# Editing an antibody against an archaeal HEPN domain protein

The target was a HEPN domain-containing protein from Archaea: MGPAESQQPDDWHRRGEADLSAAEILLENEGDPQVAAALVQQGVEKHLKGWLLARGWRLIRTHDLQRLLDDASTYEHGLVGYYPLCERLTGFYYLERYPFSVDTPTEDVVLKVLADAREFVEDLLSRSHE

The starting antibody Fv, with heavy (HC) and light (LC) chains each numbered sequentially: VH: DVQLQESGPGLVKPSQSLSLTCTVTGYSITSGPGWNWIRQFPGNELEWMGYISSLGDTSYNPSLKSRISITRDTSKNQFFLQLNPVTTEDTATYYCARLDEDSGELAYWGQGTLVTVSA VL: DIKMTQSPSLMSASPGEKVTMTCSASSSVSMFYWYQQKPRSSPKPWIYLTSNLASGVPARFSGSGSGTSYSLTISSMEAEDAATYYCQQFKSGRMTFGAGTKLEIK

Structure prediction before any mutation:
Amino acid sequence: MGPAESQQPDDWHRRGEADLSAAEILLENEGDPQVAAALVQQGVEKHLKGWLLARGWRLIRTHDLQRLLDDASTYEHGLVGYYPLCERLTGFYYLERYPFSVDTPTEDVVLKVLADAREFVEDLLSRSHE
Amino acid sequence: DVQLQESGPGLVKPSQSLSLTCTVTGYSITSGPGWNWIRQFPGNELEWMGYISSLGDTSYNPSLKSRISITRDTSKNQFFLQLNPVTTEDTATYYCARLDEDSGELAYWGQGTLVTVSA
Amino acid sequence: DIKMTQSPSLMSASPGEKVTMTCSASSSVSMFYWYQQKPRSSPKPWIYLTSNLASGVPARFSGSGSGTSYSLTISSMEAEDAATYYCQQFKSGRMTFGAGTKLEIK
């Protein structure tokens, strides 16, 4: 049996924060905005998974943040406003992995998305579970 | 109390653009979960058109995606619908509505404004 | 795209009768709602998250369901319950309404 993904919420939050911090450092140092955008998606994905695992959610392997938010909405209904952000972030994961012939996000766009993602994660972490 | 009020022209010609305004009082559009446009056709069918979040991001009904734009002016606490181009099939009563923060239901609706698309 | 099918499209009930109407989805939904609409009025929240009564909704109303199959029940019909009832699903940031069930008083 190969190595299993962690079931510990804190492991996911720690790795998610590392991804968001890496995106921030990249943007501050003239790094590629498309790569930074994918890191923002990964950071949010991991924070969402950590948040869900703390509530008894069974881990699923997905990069679709709208699906993760659908699962989160079974526990917390006040998250419906974040669906457009999650849709946009999901697009960044696939855009980085599969270079299409479409325009990539600019630095200014990714800076705003990072700020919005930080706000979402702060809101997410502010909610108690039980 | 949150109140929403639709405004705009009641008559639009085919192939032109439909533009509507929702004016919100009693709640900031930069807060809360989502600011929606819904329309009701003469046969009473309801269609969700899309929403703009408190963060300014949008989600649209895929059937309208090539024609719809939802934007906002946070200084006036207003959000807008643009549908371009329109046909007579776009004749409907247009509502703006806010999602409830806790339940996710469409809790607060405007009174609706009839838009007729006719030559 | 999730399609919502309401049944029946039109029904009548006498005062005191039990009323049940249904809504089925083409695939599993995330959150599920009912709205009541009377003529010349906006739809009103009626039942949220499958089974919770919105503010001011009489206790004779109830909702149930899961997955793709949902229902609204009135335990004892009253004249004021005559209206059109719409179901609505929410999943992945998108909403779809049923075509409505028109409920008339006999």
């Amino acid at each position: 049996m190969g190595p299993a993904e962690s079931q510990q919420p804190d492991d996911w939050h720690r790795r998610g924060e590392a991804d968001l911090s890496a995106a921030e450092i990249l943007l501050e140092n003239e790094g590629d905005p498309q790569v930074a955008a994918a890191l923002v998606q990964q950071g949010v994905e991991k924070h969402l998974k950590g948040w869900l695992l703390a509530r008894g959610w069974r881990l699923i392997r997905t990069h679709d943040l709208q699906r993760l938010l659908d699962d989160a909405s079974t526990y917390e209904h006040g998250l419906v406003g974040y669906y457009p952000l999650c849709e946009r972030l999901t697009g960044f994961y696939y855009l980085e992995r599969y270079p299409f012939s479409v325009d990539t996000p600019t630095e200014d766009v990714v800076l705003k998305v990072l700020a919005d993602a930080r706000e979402f994660v702060e809101d997410l972490l502010s909610r108690s579970h039980e | 109390d949150v109140q929403l009020q639709e405004s705009g022209p009641g008559l639009v010609k085919p192939s032109q653009s439909l533009s509507l305004t929702c004016t919100v009082t009693g709640y900031s559009i930069t807060s809360g979960p989502g600011w929606n446009w819904i329309r009701q056709f003469p046969g009473n069918e309801l269609e969700w058109m899309g929403y703009i979040s408190s963060l300014g991001d949008t989600s649209y009904n895929p059937s309208l995606k090539s024609r719809i734009s939802i934007t906002r002016d946070t200084s006036k606490n207003q959000f807008f619908l643009q549908l371009n181009p329109v046909t007579t099939e776009d004749t409907a009563t247009y509502y703006c509505a806010r999602l409830d923060e806790d339940s996710g239901e469409l809790a607060y609706w405007g009174q609706g404004t009839l838009v007729t698309v006719s030559a | 795209d999730i399609k919502m099918t309401q049944s029946p499209s039109l029904m009548s009930a006498s005062p005191g009768e039990k009323v049940t109407m249904t809504c089925s989805a083409s695939s599993s939904v995330s959150m599920f709602y009912w709205y009541q609409q009377k003529p010349r009025s906006s739809p009103k929240p009626w039942i949220y998250l499958t089974s919770n009564l919105a503010s001011g909704v009489p206790a004779r109303f109830s909702g149930s369901g899961s997955g793709t199959s949902y229902s609204l029940t009135i335990s004892s019909m009253e004249a004021e319950d005559a209206a059109t009832y719409y179901c609505q699903q929410f999943k992945s940031g998108r909403m779809t309404f049923g075509a409505g069930t028109k409920l008339e008083i006999k």

All structures and outcomes below came from computational prediction, and real binding may differ.

## Round 1: HC Tyr51→Lys / LC Phe90→Asp

HC Tyr51, in CDR-H2, hydrogen-bonded to the target's Val80 backbone and rested against its Pro84. LC Phe90, in CDR-L3, covered target Val80 and Tyr83.

In this variant, predicted recognition of the target was far poorer, and the starting design remained the template. No reliable binding pose emerged. Replacing aromatic rings with charges probably spoiled the fit to this largely nonpolar patch, though either edit could have been responsible.

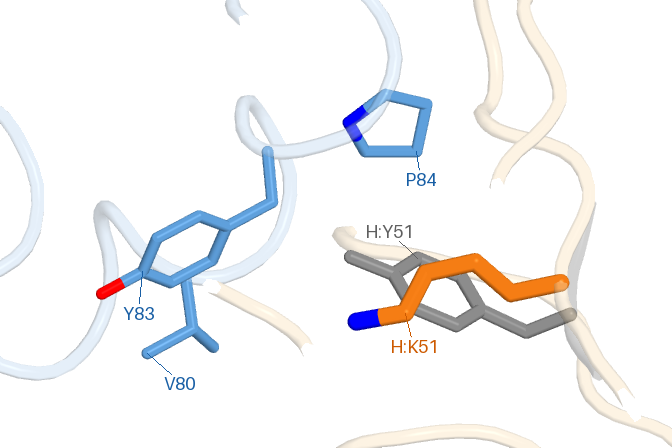
HC Tyr51→Lys beside target Val80, Tyr83 and Pro84, with the old side chain gray, the new one orange and target residues blue. The close-ups each come from a single predicted structure, whose polar contacts are dashed; a bond that most other predictions lack is treated as absent in the text.

## Round 2: LC Ser30→Asn

LC Ser30, in CDR-L1, only grazed target Asp70, Ser73 and Tyr83.

Checked in silico, the edit looked like an upgrade and entered the template. Asn30 lay against target Asp70 and hydrogen-bonded to its backbone, suggesting that the longer amide bridged a gap that serine could not.

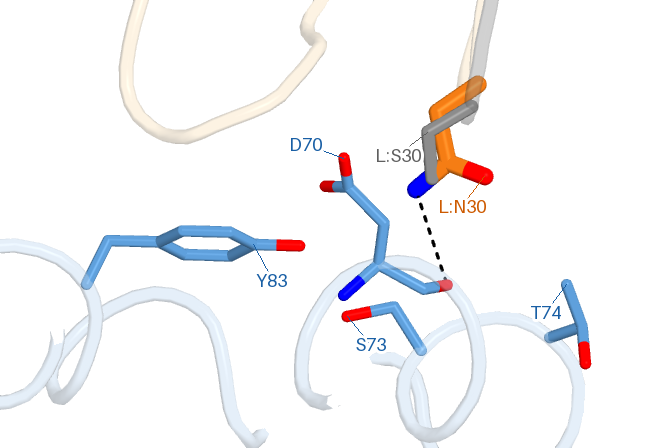
LC Ser30→Asn with target Asp70, Ser73, Thr74 and Tyr83.

## Round 3: HC Pro33→Val / HC Gly104→Ala

HC Pro33, in CDR-H1, leaned on target Val80, while HC Gly104, in CDR-H3, skimmed target His77 and Val80.

The variant was predicted to bind better, and both edits were kept. Val33 made only light contact, but Ala104 now met target Val80, and HC Glu101 gained a backbone-to-backbone hydrogen bond with target Gly78. Alanine's methyl group may have filled space and steadied the loop, although its effect was not isolated.

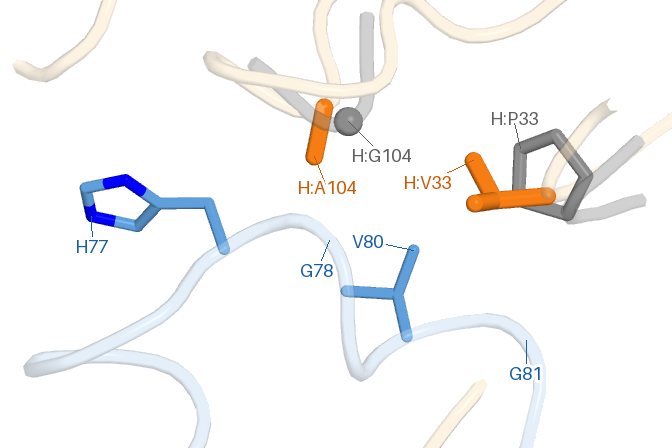
HC Pro33→Val / HC Gly104→Ala with target His77, Gly78, Val80 and Gly81.

## Round 4: HC Ser53→Thr / HC Ser54→Lys / HC Asp102→Glu

In CDR-H2, HC Ser53 sat against target Gly81 and HC Ser54 had no lasting contact. In CDR-H3, the backbone of HC Asp102 hydrogen-bonded to target His77.

Judged against the template, the edits improved modelled binding, and all were carried forward. Thr53 additionally reached target Pro84, while Lys54 hydrogen-bonded to target Tyr82 and formed a salt bridge with Asp123. Glu102 kept the backbone bond, and HC Ala104 settled against target His77. Lysine's reach and charge plausibly suited this acidic edge, but the gain belonged to the edits jointly.

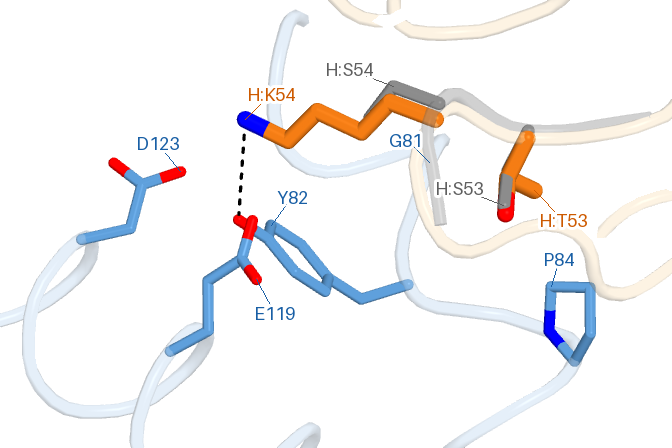
HC Ser53→Thr / HC Ser54→Lys with target Gly81, Tyr82, Pro84, Glu119 and Asp123.

## Round 5: HC Asp57→Asn / HC Ser59→Gly / LC Gly93→Leu

In CDR-H2, HC Asp57 touched target Pro84 and lay near the like-charged Asp116, while HC Ser59 brushed Pro84. LC Gly93, in CDR-L3, grazed target Tyr83.

This binder was a weaker predicted hit than the template and was dropped. Asn57 hydrogen-bonded to target Asp116, Gly59 remained peripheral, and Leu93 met target Tyr83 and Pro84. However, LC Arg94 lost its salt bridge to target Glu87, and HC Lys54 its bond to target Tyr82. Relieving the repulsion was not enough, perhaps because leucine disturbed CDR-L3.

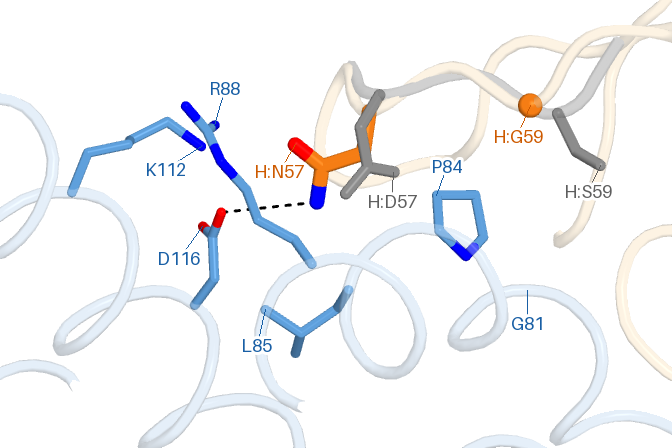
HC Asp57→Asn / HC Ser59→Gly with target Gly81, Pro84, Leu85, Arg88, Lys112 and Asp116.

## Round 6: HC Glu102→Tyr / LC Gly93→Arg

HC Glu102 held target His77 through its backbone, and LC Gly93 lay lightly against target Tyr83.

Predicted recognition was far poorer, so the template stood. Arg93 contacted target Tyr83 and paired with Glu87, but Tyr102 lost the backbone bond. LC Asn30, Phe90 and Ser92 also lost contacts with target Asp70, Tyr83 and Gln66, respectively. The new salt bridge apparently could not offset a loosened grip by both chains.

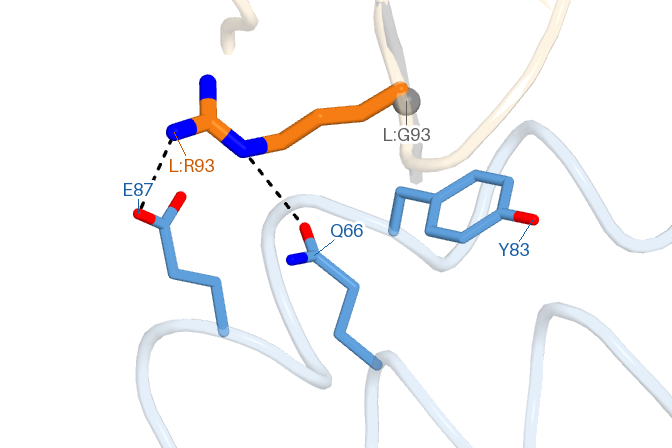
LC Gly93→Arg with target Gln66, Tyr83 and Glu87.

## Round 7: HC Thr53→Ser / HC Asp57→Tyr / HC Thr58→Ala

Within CDR-H2, HC Thr53 contacted target Gly81 and Pro84, Asp57 rested on Pro84, and Thr58 only skimmed it.

In silico, the combination looked like a wash and was not kept. Tyr57 spread across target Pro84, Leu85, Arg88 and Val113 and hydrogen-bonded to Asp116, while Ala58 stayed marginal. Ser53 gave up target Gly81, and the HC Lys54 bond to target Tyr82 disappeared. Gains and losses may have cancelled.

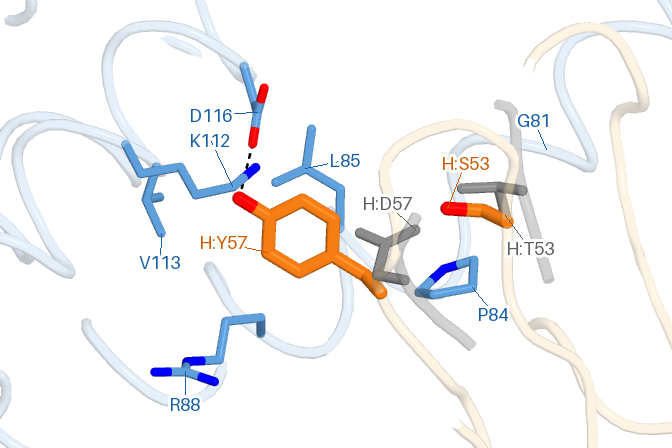
HC Asp57→Tyr / HC Thr53→Ser with target Gly81, Pro84, Leu85, Arg88, Lys112, Val113 and Asp116.

## Round 8: HC Asp57→Gly / HC Leu99→Gln

HC Asp57 lay between target Pro84 and Asp116. HC Leu99, in CDR-H3, by now only brushed target Val80.

The variant was expected to bind about equally, leaving the template unchanged. Both new residues made only faint contact, and backbone hydrogen bonds to target Gln66, His77 and Gly78 were lost. Removing the repulsion from target Asp116 may have compensated. Neither original side chain appeared essential.

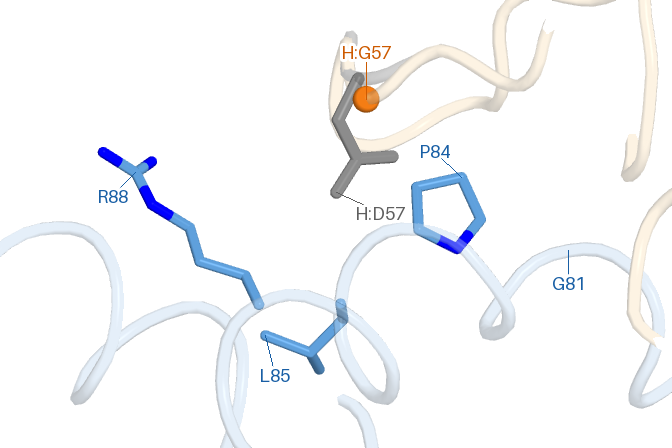
HC Asp57→Gly with target Gly81, Pro84, Leu85 and Arg88.

## Round 9: HC Asp57→Pro / LC Leu49→Ile / LC Gly93→Ser

HC Asp57 touched target Pro84, LC Leu49 in CDR-L2 leaned on target His77, and LC Gly93 grazed target Tyr83.

Relative to the template, these edits diminished predicted binding and were discarded. Pro57 and Ile49 kept their predecessors' packing, and Ser93 met target Tyr83 and hydrogen-bonded to Gln66. Yet the LC Arg94 salt bridge broke again, as did the hydrogen bonds from HC Lys54 and Glu102. Even a small side chain at LC 93 may have reshaped the loop, though proline could also have strained CDR-H2.

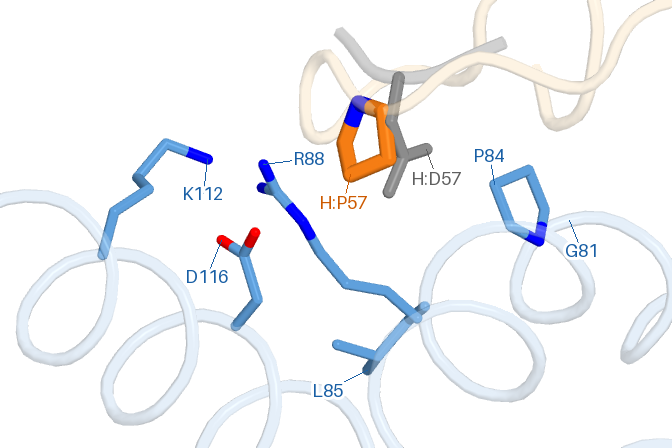
HC Asp57→Pro with target Gly81, Pro84, Leu85, Arg88, Lys112 and Asp116.

## Round 10: LC Met31→Tyr

LC Met31, in CDR-L1, rested against target His77.

The tyrosine variant was a weaker hit in the model and was set aside. Tyr31 hydrogen-bonded to target Ser73 and His77 and reached Val80. Meanwhile, HC Glu102 and Ala104 lost their hold on target His77, and HC Lys54 its bond to target Tyr82. The rigid ring probably crowded CDR-H3 where flexible methionine had fitted.

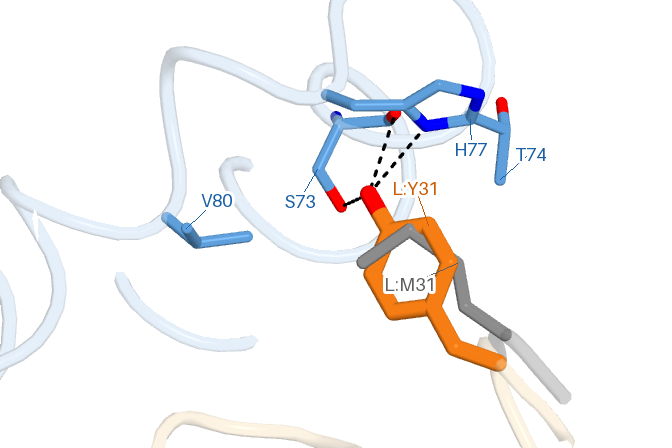
LC Met31→Tyr with target Ser73, Thr74, His77 and Val80.

## Round 11: HC Val33→Arg / LC Leu49→Tyr

HC Val33 hovered over target Gly78, Val80 and Gly81, and LC Leu49 contacted target His77.

Modelled recognition was poorer, and neither edit was kept. Tyr49 still met target His77. Arg33 reached target Tyr82 and Asp123 but approached the positive Arg127. HC Lys54 lost target Tyr82 and paired with Glu119, while HC Glu101 lost its bond to target Gly78. Arginine may have competed with Lys54 for the same partners.

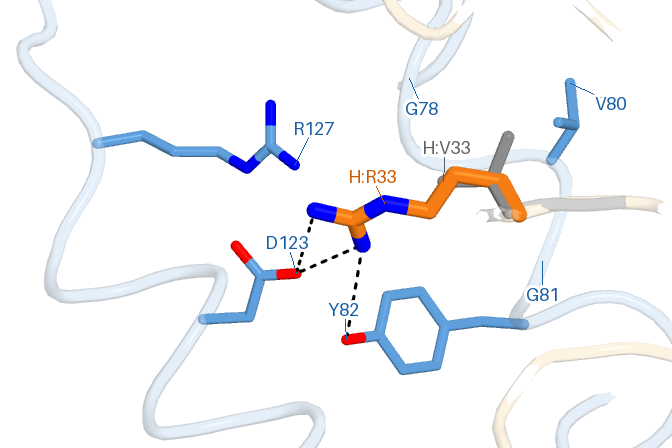
HC Val33→Arg with target Gly78, Val80, Gly81, Tyr82, Asp123 and Arg127.

## Round 12: HC Asp57→Val / LC Gly93→Tyr

HC Asp57 sat on target Pro84 near Asp116, and LC Gly93 made slight contact with target Tyr83.

Computationally, this was a large downgrade, and the template stood. Val57 retained target Pro84, and Tyr93 lay across target Gln66, Tyr83 and Glu87. Around it, LC Asn30, Ser92 and Arg94 all lost contacts. Every replacement of Gly93 had accompanied a decline, suggesting that CDR-L3 needed glycine's compactness or backbone freedom, although none was tested alone.

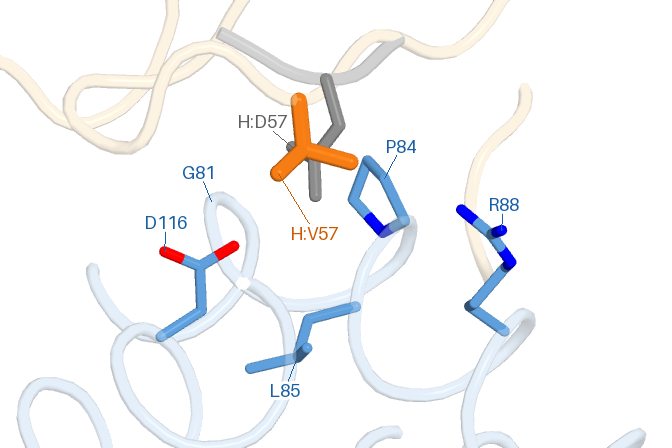
HC Asp57→Val with target Gly81, Pro84, Leu85, Arg88 and Asp116.

## Round 13: HC Glu101→Asp / HC Glu102→Asp / LC Asn30→Ser

The backbones of HC Glu101 and Glu102 bonded to target Gly78 and His77, respectively, and LC Asn30 engaged target Asp70.

The variant was predicted to bind about as well, and the template was retained. All of these hydrogen bonds gave way to glancing contacts. The contacts did not explain the unchanged outcome, which suggested that Asn30's earlier benefit depended on context.

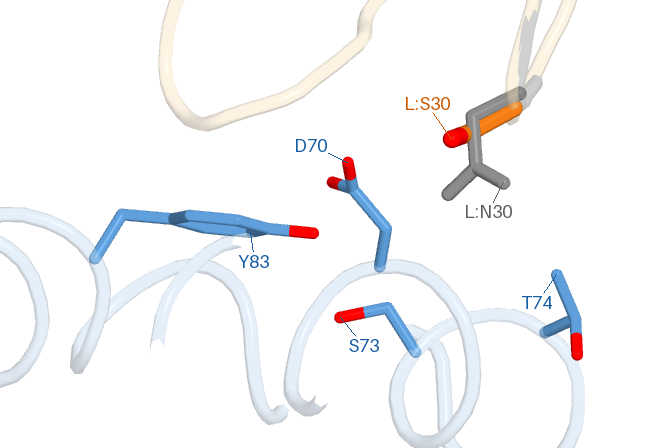
LC Asn30→Ser with target Asp70, Ser73, Thr74 and Tyr83.

## Round 14: HC Tyr51→Ser / HC Leu55→Val / LC Ser92→Asn

HC Tyr51 engaged target Val80 and Pro84, and HC Leu55, also in CDR-H2, lay against target Tyr82, Asp116 and Glu119. LC Ser92, in CDR-L3, bonded to target Gln66 and Asp70 through its backbone and to Asp70 through its hydroxyl.

Against the template, the edits greatly diminished computed binding and were rejected. Ser51 had no lasting contact, Val55 scarcely reached the target, and Asn92 kept only the backbone bond to target Asp70 while leaning on Gln66. The LC Arg94 salt bridge also broke. Shortening the CDR-H2 side chains probably hollowed out the interface, consistent with round 1, where Tyr51 was also replaced.

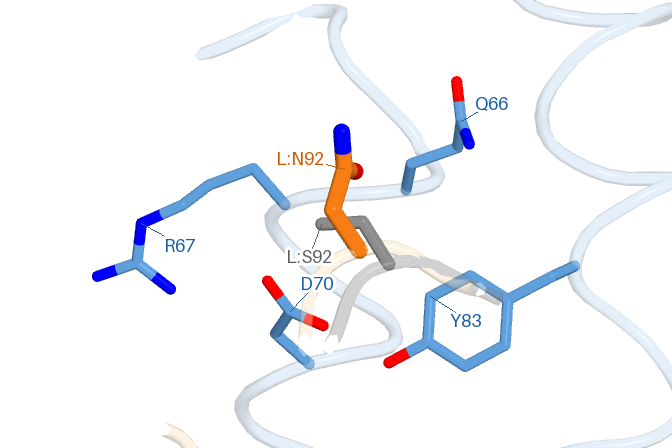
LC Ser92→Asn with target Gln66, Arg67, Asp70 and Tyr83.

## Round 15: HC Ser103→Asn

HC Ser103, in CDR-H3, brushed target His77.

This binder was a comparable predicted hit and was not adopted. Asn103 was equally peripheral, although HC Val33 drew closer to target Gly78 and Val80. Exchanging small polar residues at this edge seemed to matter little.

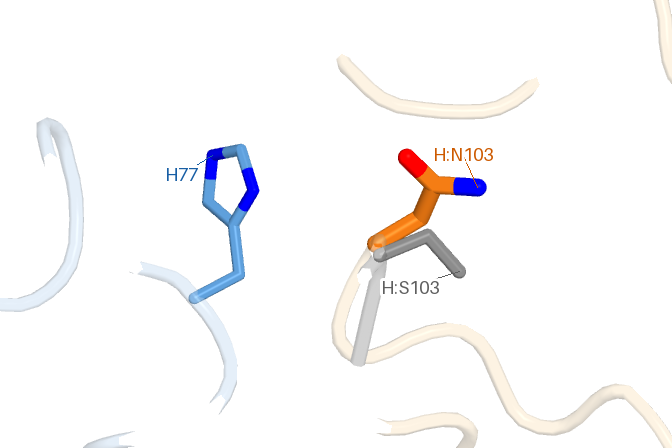
HC Ser103→Asn with target His77.

## Round 16: LC Ser92→Ala

LC Ser92 offered its hydroxyl to target Asp70 and its backbone to target Gln66 and Asp70.

Predicted recognition was intact, and the template stayed as it was. Ala92 kept the backbone bonds, although HC Ala104 slipped from target His77. The hydroxyl therefore appeared dispensable.

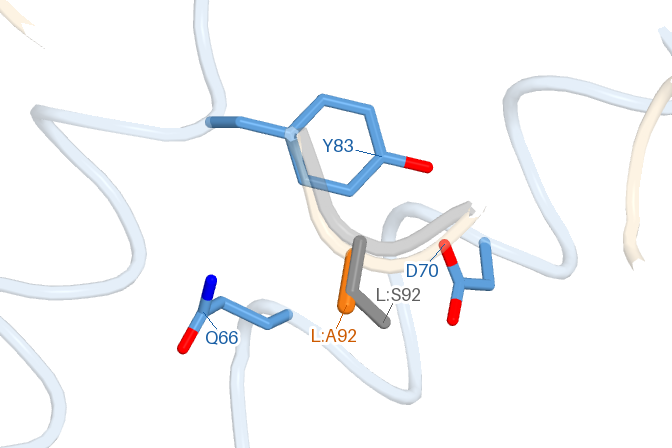
LC Ser92→Ala with target Gln66, Asp70 and Tyr83.

## Round 17: HC Ser59→Lys

HC Ser59, in CDR-H2, only skimmed target Pro84.

In silico, the edit made no appreciable difference and was left out. Lys59 hydrogen-bonded to target Gln66 and paired with Glu87, but HC Lys54, HC Ala104 and LC Ser92 lost contacts. The LC already engaged both of lysine's partners, so the edit probably just redistributed interactions.

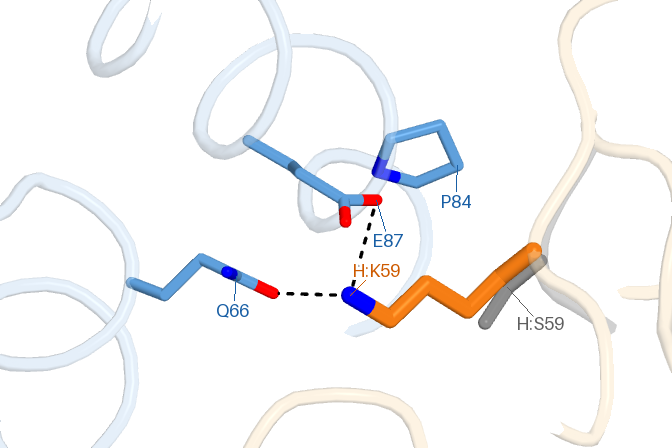
HC Ser59→Lys with target Gln66, Pro84 and Glu87.

## What the target wants from a binder

The best design was the round 4 template, carrying HC Pro33→Val / Ser53→Thr / Ser54→Lys / Asp102→Glu / Gly104→Ala and LC Ser30→Asn. It was predicted to bind far better than the start, with a confidently modelled interface.

Its sequence: VH: DVQLQESGPGLVKPSQSLSLTCTVTGYSITSGVGWNWIRQFPGNELEWMGYITKLGDTSYNPSLKSRISITRDTSKNQFFLQLNPVTTEDTATYYCARLDEESAELAYWGQGTLVTVSA VL: DIKMTQSPSLMSASPGEKVTMTCSASSSVNMFYWYQQKPRSSPKPWIYLTSNLASGVPARFSGSGSGTSYSLTISSMEAEDAATYYCQQFKSGRMTFGAGTKLEIK

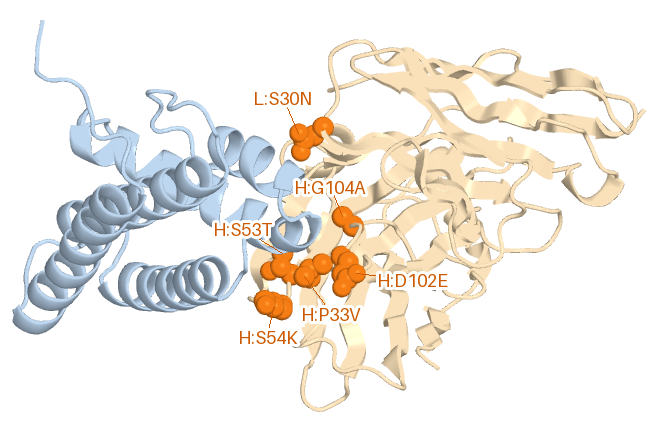
The final complex, with the target pale blue, the binder pale orange and side chains that differ from the start as orange spheres.

The predictions favored aromatic residues at HC 51 and LC 90 over the target's helical Val80, Tyr83 and Pro84 patch, flanked by threonine at HC 53 and leucine at HC 55. Around target His77 they favored compact or flexible nonpolar side chains: HC Ala104, LC Met31 and LC Leu49. At the acidic rim, the preferred design placed HC Lys54 by target Asp123, LC Arg94 by Glu87 and LC Asn30 by Asp70. HC 101, HC 102 and LC 92 bonded mainly through their backbones and accepted some conservative substitutions, while HC 57 tolerated residues as different as glycine and tyrosine.

The predictions disfavored tyrosine at LC 31 and, always alongside other edits, replacing the central aromatics or LC Gly93, or placing arginine at HC 33. New contacts repeatedly brought no predicted gain when they came at the expense of existing ones.